Interviewer: What is the target, and where does the binder sit?

Designer: It is a HicA-family addiction module toxin from Candidatus Uhrbacteria, or possibly one domain of it. Our nanobody sits across helices and loops near both ends of its chain. Every structure and binding outcome here is computed, not measured.

Interviewer: The target sequence is: MPHFPALCYHDCVRLARERGFVFWRAGKGSHEIWMRSSDRRRTVIPHHGAAPIKRKTVKGILDDLQIDYRDLM

The starting nanobody, numbered sequentially rather than by an antibody scheme, is: QVQLVESGGGSVQAGGSLRLSCAASGNTDSIWTMGWFRQGPGKEREGVASILRLSGSTYYTDSVKGRFTISQDNAKNTIYLQMNSLKPEDTAMYFCAGTSRVILLLQKTSQADYWGRGTQVTVSS

The two are predicted to dock like this:
């Protein structure tokens, strides 16, 4: 994902809500499980506050949300 | 219902510095990304720098990297552009911009929902 900005927990939550996901339950550690009830898709968002989430993890979240990162740029 | 007001423009000699400010008012909680565009004489308006309000992540166009720094003070709903090592080529009207759409970088004018009126920056040789 060239030139894609670092995202934090709060960014990923806003993206999830925009795609119809809601908080489902806590996972292990700082992880939260978010789900869209219409198709039961899930994603896991680490809650590290404003700290950057690893890019590989952000890519996985975007894939779960069915977001092409280039559409955000 | 979002208003953006720029300040801090002016004239400086090459090598000098300026700091621009942009205060946001109105329904500012809806804004994802804010940033700066500029339009030089006879040129199209181009993105310069942008910042994600929640994470503080920044983007810069190549021609300003290392010289310009975008920052924010969310308590004041304000972003800044610190412009160092200014060149005559940086002469332009500088516009504050913002979007409530899910767009993480402000690179093209079509990506902005809100615009300020602009502040002139003039860099003389």
């Amino acid at each position: 994902m060239p030139h894609f900005p670092a995202l934090c927990y709060h960014d990923c939550v806003r993206l999830a809500r925009e795609r119809g996901f809601v908080f489902w339950r806590a996972g292990k550690g700082s992880h939260e499980i978010w789900m869209r009830s219409s198709d039961r898709r899930r994603t896991v968002i680490p809650h590290h506050g404003a700290a950057p989430i690893k890019r590989k993890t952000v890519k996985g979240i975007l894939d779960d949300l069915q977001i092409d990162y280039r559409d955000l740029m | 219902q979002v208003q953006l007001v720029e300040s801090g423009g002016g004239s400086v000699q090459a090598g000098g510095s300026l700091r621009l400010s942009c205060a946001a008012s109105g329904n500012t909680d809806s804004i994802w990304t804010m940033g700066w565009f500029r339009q030089g004489p006879g040129k199209e308006r181009e993105g310069v720098a942008s910042i994600l309000r929640l994470s503080g992540s920044t983007y810069y166009t190549d021609s300003v990297k290392g010289r310009f720094t975008i920052s924010q003070d969310n308590a004041k709903n304000t972003i800044y552009l610190q412009m160092n090592s200014l060149k005559p080529e940086d002469t332009a009207m500088y516009f504050c911009a913002g979007t409530s759409r899910v767009i993480l970088l402000l690179q093209k004018t079509s990506q902005a929902d809100y615009w300020g009126r602009g502040t002139q920056v003039t860099v003389s040789s």

In the binder's CDR3 loop, Ile103 only grazes target Leu72. Is Ile103→Tyr enhancing, neutral or detrimental?

Designer: Enhancing, by prediction, so this becomes the working design. Tyrosine rests against that leucine, probably because its ring reaches farther.

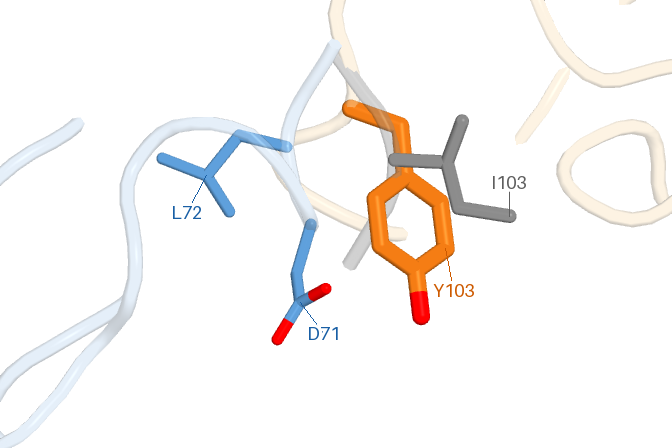
Ile103→Tyr beside target Asp71 and Leu72, with the old side chain gray, the new orange and target residues blue. Throughout, dashed lines are the polar contacts of just the one model drawn; the description keeps to bonds found in a majority of the models.

Interviewer: Binder Val102 lies against target Asp11, Arg14 and Leu15, while binder Gln111 hydrogen-bonds to the target backbone at Asp71 and Leu72. Is Val102→Tyr with Gln111→Leu stronger or weaker?

Designer: Far weaker in the prediction, with no reliable placement on the target. Tyrosine may crowd the helix, and leucine's side chain cannot hydrogen-bond, but either could be responsible.

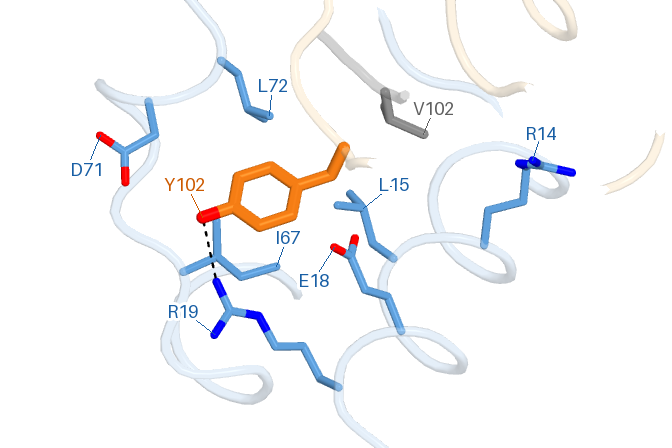
Val102→Tyr near target Arg14, Leu15 and Glu18.

Interviewer: Binder Leu54, in CDR2, touches target His10. Binder Leu104 touches target Pro5 and Met73 and shares a backbone hydrogen bond with target Leu72. Does Leu54→Phe with Leu104→Met compromise binding?

Designer: Yes, predicted binding suffers severely. No dependable bound structure emerges, so contacts cannot explain why.

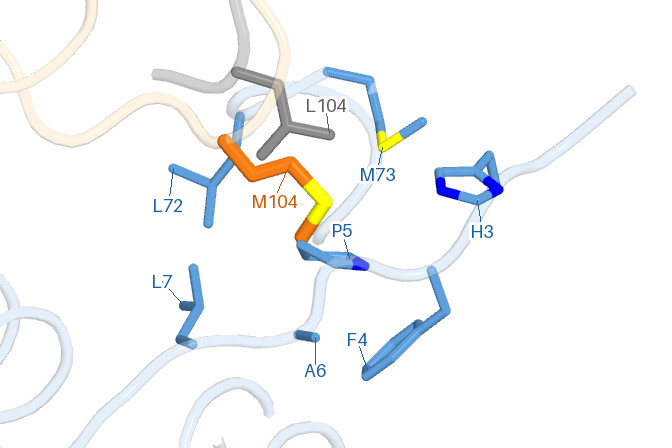
Leu104→Met, overlaid on the earlier design's pose, near target Pro5, Leu72 and Met73.

Interviewer: With binder Leu54 still on target His10, and binder Gln111 still bonded to the target backbone, how would you classify Leu54→Gly with Gln111→Arg?

Designer: As enhancing predicted affinity, and both join the working design. Arginine bonds to the target backbone at Asp71 and Met73. The backbones of binder Gly54 and Ser55 bond to target Asp11, and that of binder Asp29 to target Arg14. Glycine may let CDR2 settle closer, though its contribution cannot be separated from arginine's.

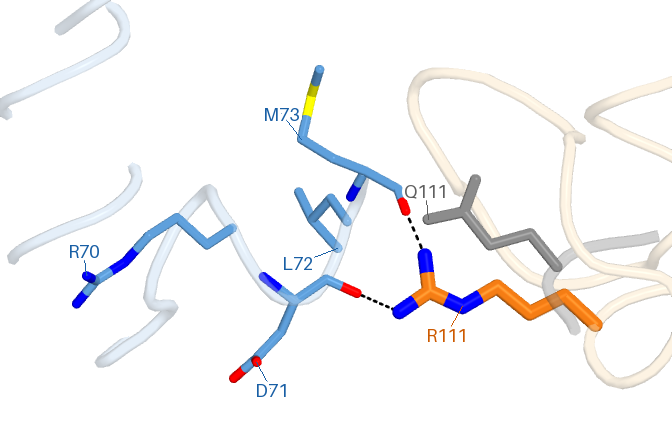
Gln111→Arg beside target Asp71, Leu72 and Met73.

Interviewer: Binder Gly54 now bonds to target Asp11. Binder Val102 contacts target Arg14 and Leu15, and its backbone bonds to target Glu18. Is Gly54→Ser with Val102→Leu stronger or weaker?

Designer: Much weaker, as modelled. Serine still bonds to the aspartate, and leucine touches all three of valine's partners, but without the glutamate bond. Binder Asp29 and Ser30 also lose their backbone bonds to target Arg14, suggesting that added bulk shifts the neighboring CDR1 loop.

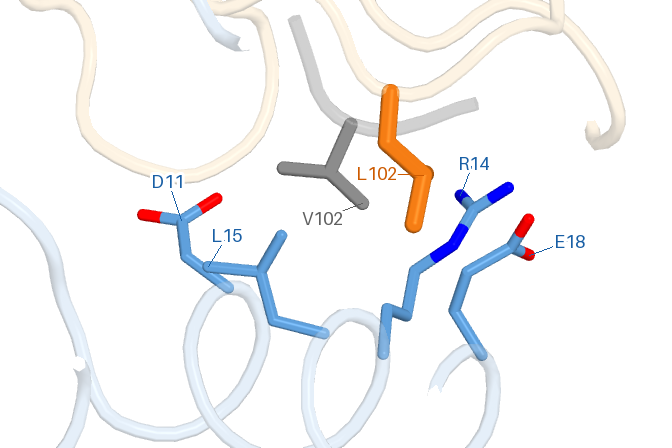
Val102→Leu among target Asp11, Arg14, Leu15 and Glu18.

Interviewer: Binder Leu52 rests against target Asp11. Tell me if Leu52→Lys compromises binding.

Designer: Yes, heavily, according to the prediction, which finds no convincing pose. Lysine near aspartate sounds attractive, but that aspartate already has several hydrogen-bond partners, which a long, charged side chain might disturb.

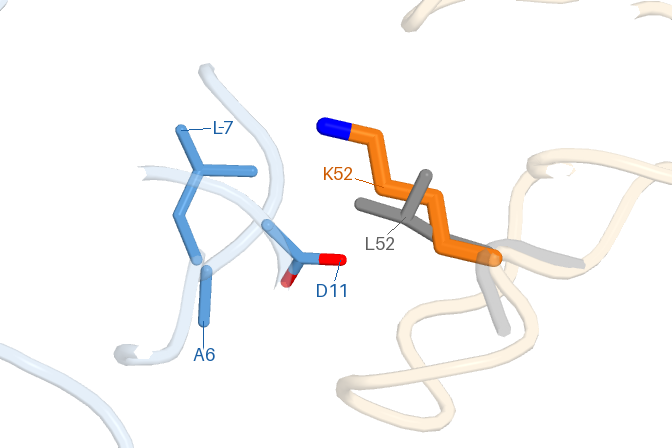
Leu52→Lys, overlaid on the earlier design's pose, near target Ala6, Leu7 and Asp11.

Interviewer: Binder Leu104 now nestles among target Phe4, Pro5, Leu7, Leu72 and Met73. Does Leu104→Trp help, hurt or neither?

Designer: Neither, in computed affinity, so leucine stays. Tryptophan keeps the same partners and the backbone bond to target Leu72. This hydrophobic patch apparently has room for a large ring.

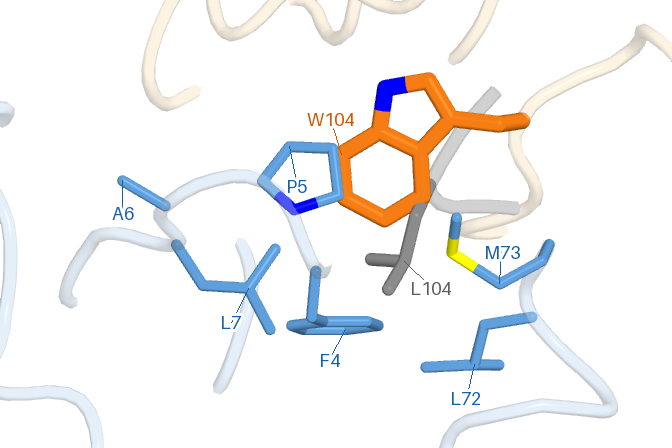
Leu104→Trp among target Phe4, Pro5, Leu7, Leu72 and Met73.

Interviewer: Binder Tyr103 leans on target Leu72, at that same patch. Is Tyr103→Ile together with Leu104→Trp stronger or weaker?

Designer: Neither; it is predicted about level with the working design, which stands. Both positions keep their partners. Elsewhere, binder Tyr59 gains contact with target Pro5 and Met73 while binder Asp29 loses its bond, so gains may offset losses.

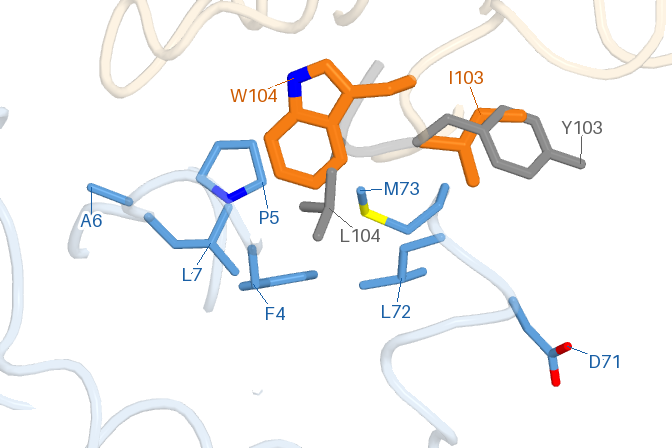
Leu104→Trp and Tyr103→Ile near target Phe4, Pro5, Leu72 and Met73.

Interviewer: Does Tyr103→Ile alone, replacing that ring on target Leu72, compromise binding?

Designer: Yes, predicted binding falls sharply. Isoleucine still touches the leucine, but binder Asp29 and Gly54 lose their backbone bonds to the target. Since isoleucine is tolerated beside binder Trp104, an aromatic at either position may help seat the nanobody.

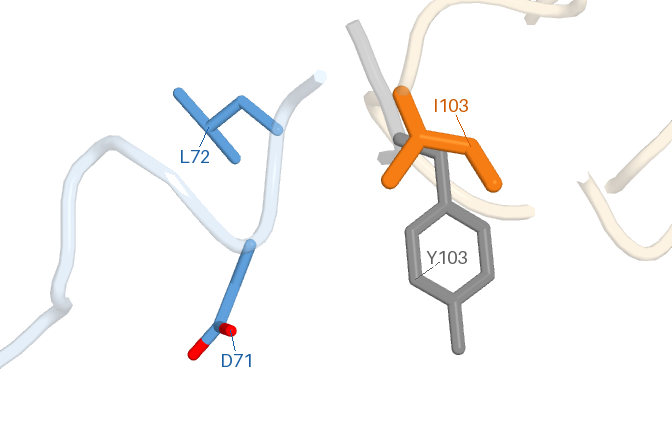
Tyr103→Ile beside target Asp71 and Leu72.

Interviewer: Binder Ser55 bonds to the target's Asp11 and Ala6 backbone and touches its Leu7 and Cys8. Binder Arg111 holds the target backbone at Asp71 and Met73. How do you classify Ser55→Tyr with Arg111→His?

Designer: Neutral in the prediction, and neither is kept. Tyrosine retains only the backbone bond to target Asp11, but spreads over target Ala6, Leu7, Cys8 and Pro52. Histidine just brushes target Met73. Broader packing may compensate for the lost hydrogen bonds.

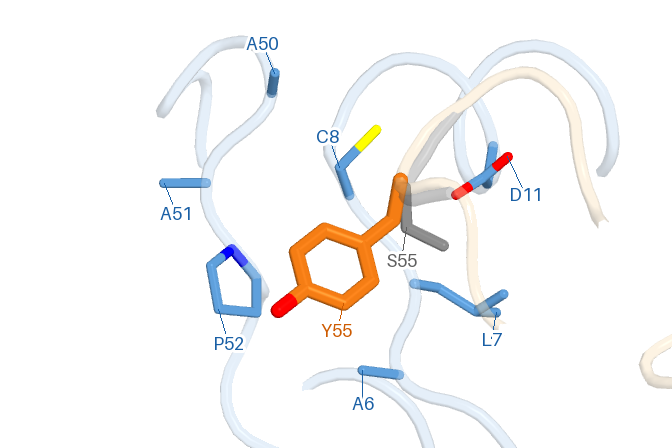
Ser55→Tyr near target Ala6, Leu7, Cys8, Asp11 and Pro52.

Interviewer: Take that same serine by target Asp11, and binder Leu104 in the hydrophobic patch. Is Ser55→Phe with Leu104→Val stronger or weaker?

Designer: It is expected to be far weaker. Phenylalanine makes the same contacts as tyrosine, but valine no longer reaches target Phe4, Pro5 or Leu7. That casts suspicion on the shorter side chain, though this variant doesn't isolate it.

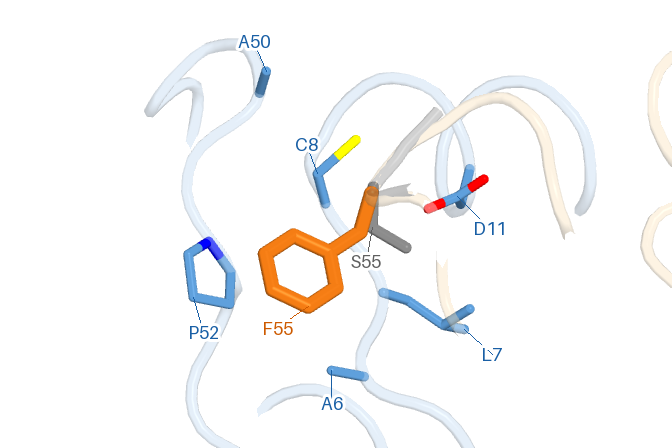
Ser55→Phe near target Ala6, Leu7, Cys8 and Pro52.

Interviewer: Binder Leu52 and Ser55 both contact target Asp11. Does Leu52→Trp with Ser55→Glu compromise binding?

Designer: Yes, the predicted loss is large, and no trustworthy pose remains. Tryptophan may be too bulky, or glutamate may be repelled by the aspartate.

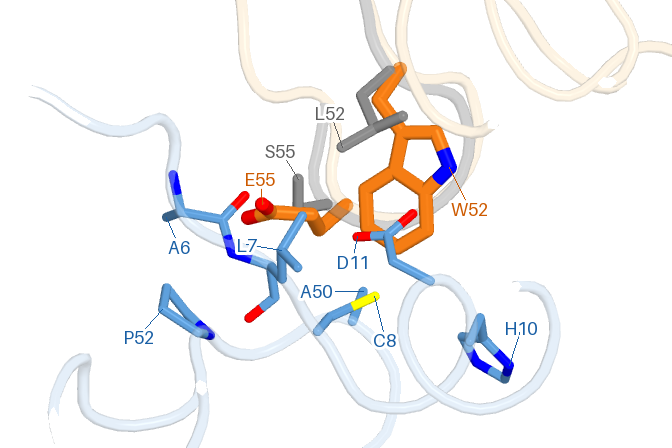
Ser55→Glu and Leu52→Trp, overlaid on the earlier design's pose, near target Leu7, Cys8 and Asp11.

Interviewer: Binder Ser57 bonds to the backbone of target Ala6, and binder Leu104 spans the hydrophobic patch. What is the effect of Ser57→Asp with Leu104→Met?

Designer: Strongly detrimental, as computed. Aspartate keeps serine's bond, and methionine keeps the backbone bond to target Leu72 but packs only against target Met73. Binder Val102 also loses its bond to target Glu18. Uncovering the patch is a plausible cause, although the added charge may contribute.

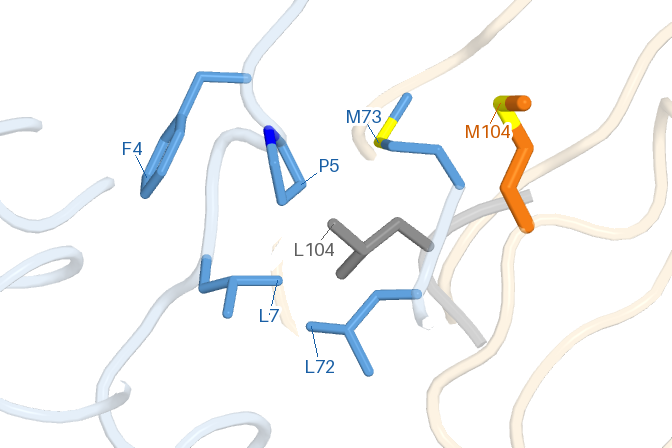
Leu104→Met near target Phe4, Pro5, Leu7, Leu72 and Met73.

Interviewer: In CDR1, binder Trp32 covers target His10, Asp11 and Arg14, bonding to the aspartate. Binder Leu105 touches target Met73. Is Trp32→Asn with Leu105→Phe stronger or weaker?

Designer: Weaker, by prediction. Asparagine bonds to the histidine and touches the arginine but leaves the aspartate, and binder Asp29 and Ser30 lose their bonds. Phenylalanine keeps the methionine contact and adds a backbone bond to target Leu72. Losing tryptophan's broad face may outweigh that gain.

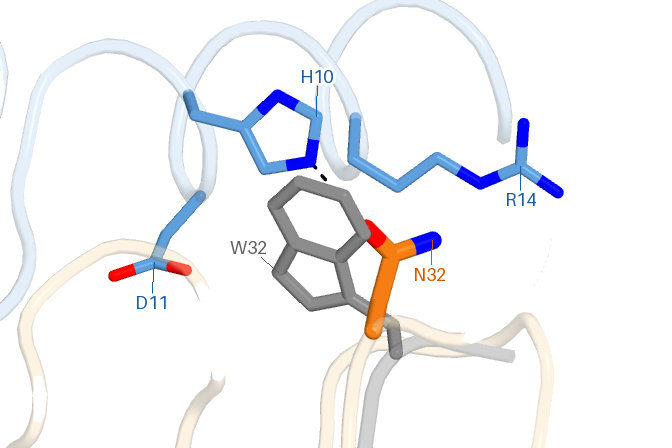
Trp32→Asn beside target His10, Asp11 and Arg14.

Interviewer: Binder Leu104 still occupies the patch around target Leu7, while binder Asp113 has no consistent target contact. Tell me if Leu104→Phe with Asp113→Glu compromises binding.

Designer: It doesn't; predicted binding strengthens, and both enter the working design. Phenylalanine keeps all of leucine's contacts and also reaches target Tyr69, which tryptophan does not. Glutamate makes no lasting contact, so the ring's fit is the likelier explanation, though the pair leaves that unproven.

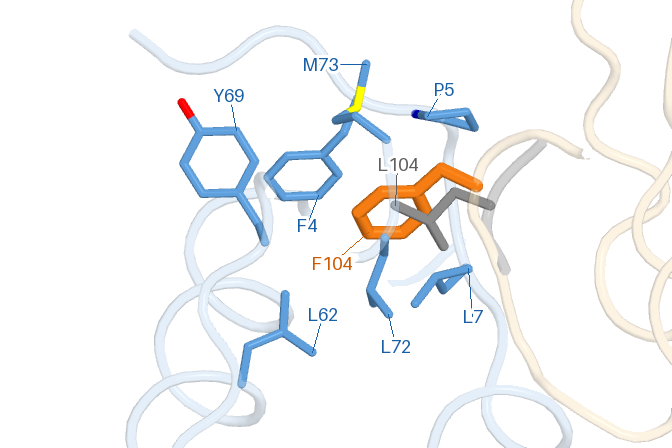
Leu104→Phe among target Phe4, Leu7, Tyr69 and Leu72.

Interviewer: With binder Phe104 now reaching across the patch to target Tyr69, how would you classify Phe104→Met?

Designer: Detrimental to modelled affinity. The backbone bond to target Leu72 survives, but packing shrinks to target Met73 alone. A flexible chain seems a poor substitute for a flat ring here.

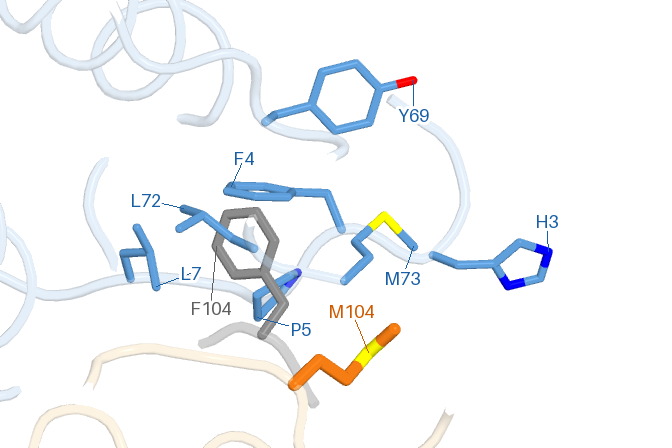
Phe104→Met near target Phe4, Tyr69, Leu72 and Met73.

Interviewer: And replacing that same ring in the patch, is Phe104→Val stronger or weaker?

Designer: Far weaker, the prediction says. Valine likewise keeps only the backbone bond and the contact with target Met73, while binder Asp29, Ser30 and Gly54 lose their backbone bonds. It is probably too short to anchor CDR3, letting the other loops shift.

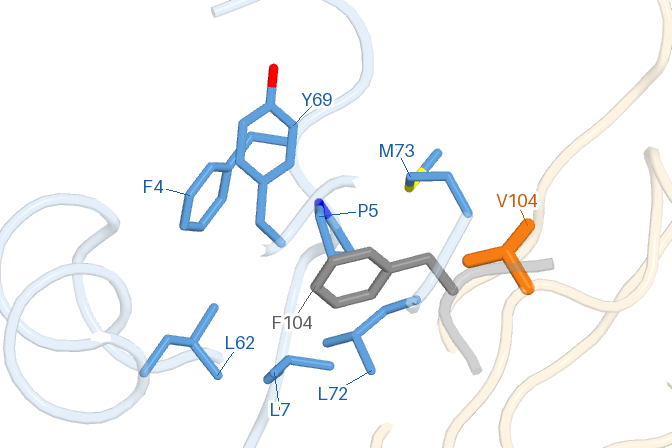
Phe104→Val near target Phe4, Leu7, Tyr69 and Met73.

Interviewer: Which design comes out best overall?

Designer: The one carrying Leu54→Gly, Ile103→Tyr, Leu104→Phe, Gln111→Arg and Asp113→Glu. It is predicted to bind far better than the start, with a confidently modelled interface. Its sequence is: QVQLVESGGGSVQAGGSLRLSCAASGNTDSIWTMGWFRQGPGKEREGVASILRGSGSTYYTDSVKGRFTISQDNAKNTIYLQMNSLKPEDTAMYFCAGTSRVYFLLQKTSRAEYWGRGTQVTVSS

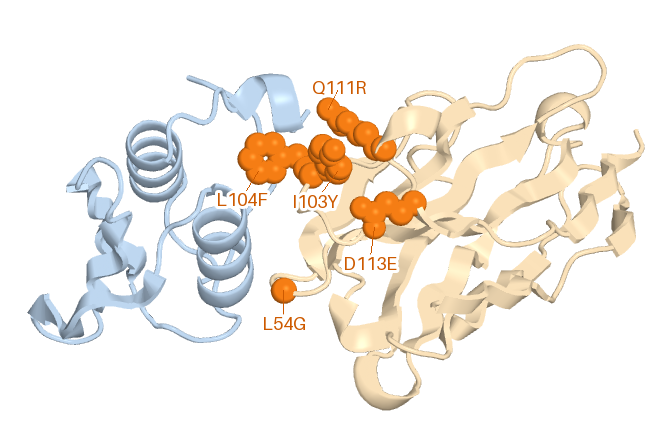
The final complex, with the target pale blue, the binder pale orange and side chains that differ from the start as orange spheres.

Interviewer: So what does this target want from a binder?

Designer: The predictions favor a hydrophobic anchor at binder position 104, bonded by its backbone to target Leu72 and large enough to reach target Phe4, Pro5 and Leu7. Phenylalanine features in the best design, with leucine and tryptophan workable. Beside it they favor binder Tyr103, and at binder position 111 a donor such as arginine for the target's C-terminal backbone.

They also favor a hydrogen-bond network around target Asp11, Arg14 and Glu18, much of it made by binder backbone. In the best design, the binder's broad Trp32 and compact Gly54, Ser55 and Val102 take part in it.

They disfavor methionine or valine at binder position 104, lysine at 52, and isoleucine at 103 without an aromatic neighbor. Larger residues at 102, acids at 55 or 57, and removing binder Trp32 also look risky, though those warnings come only from paired changes.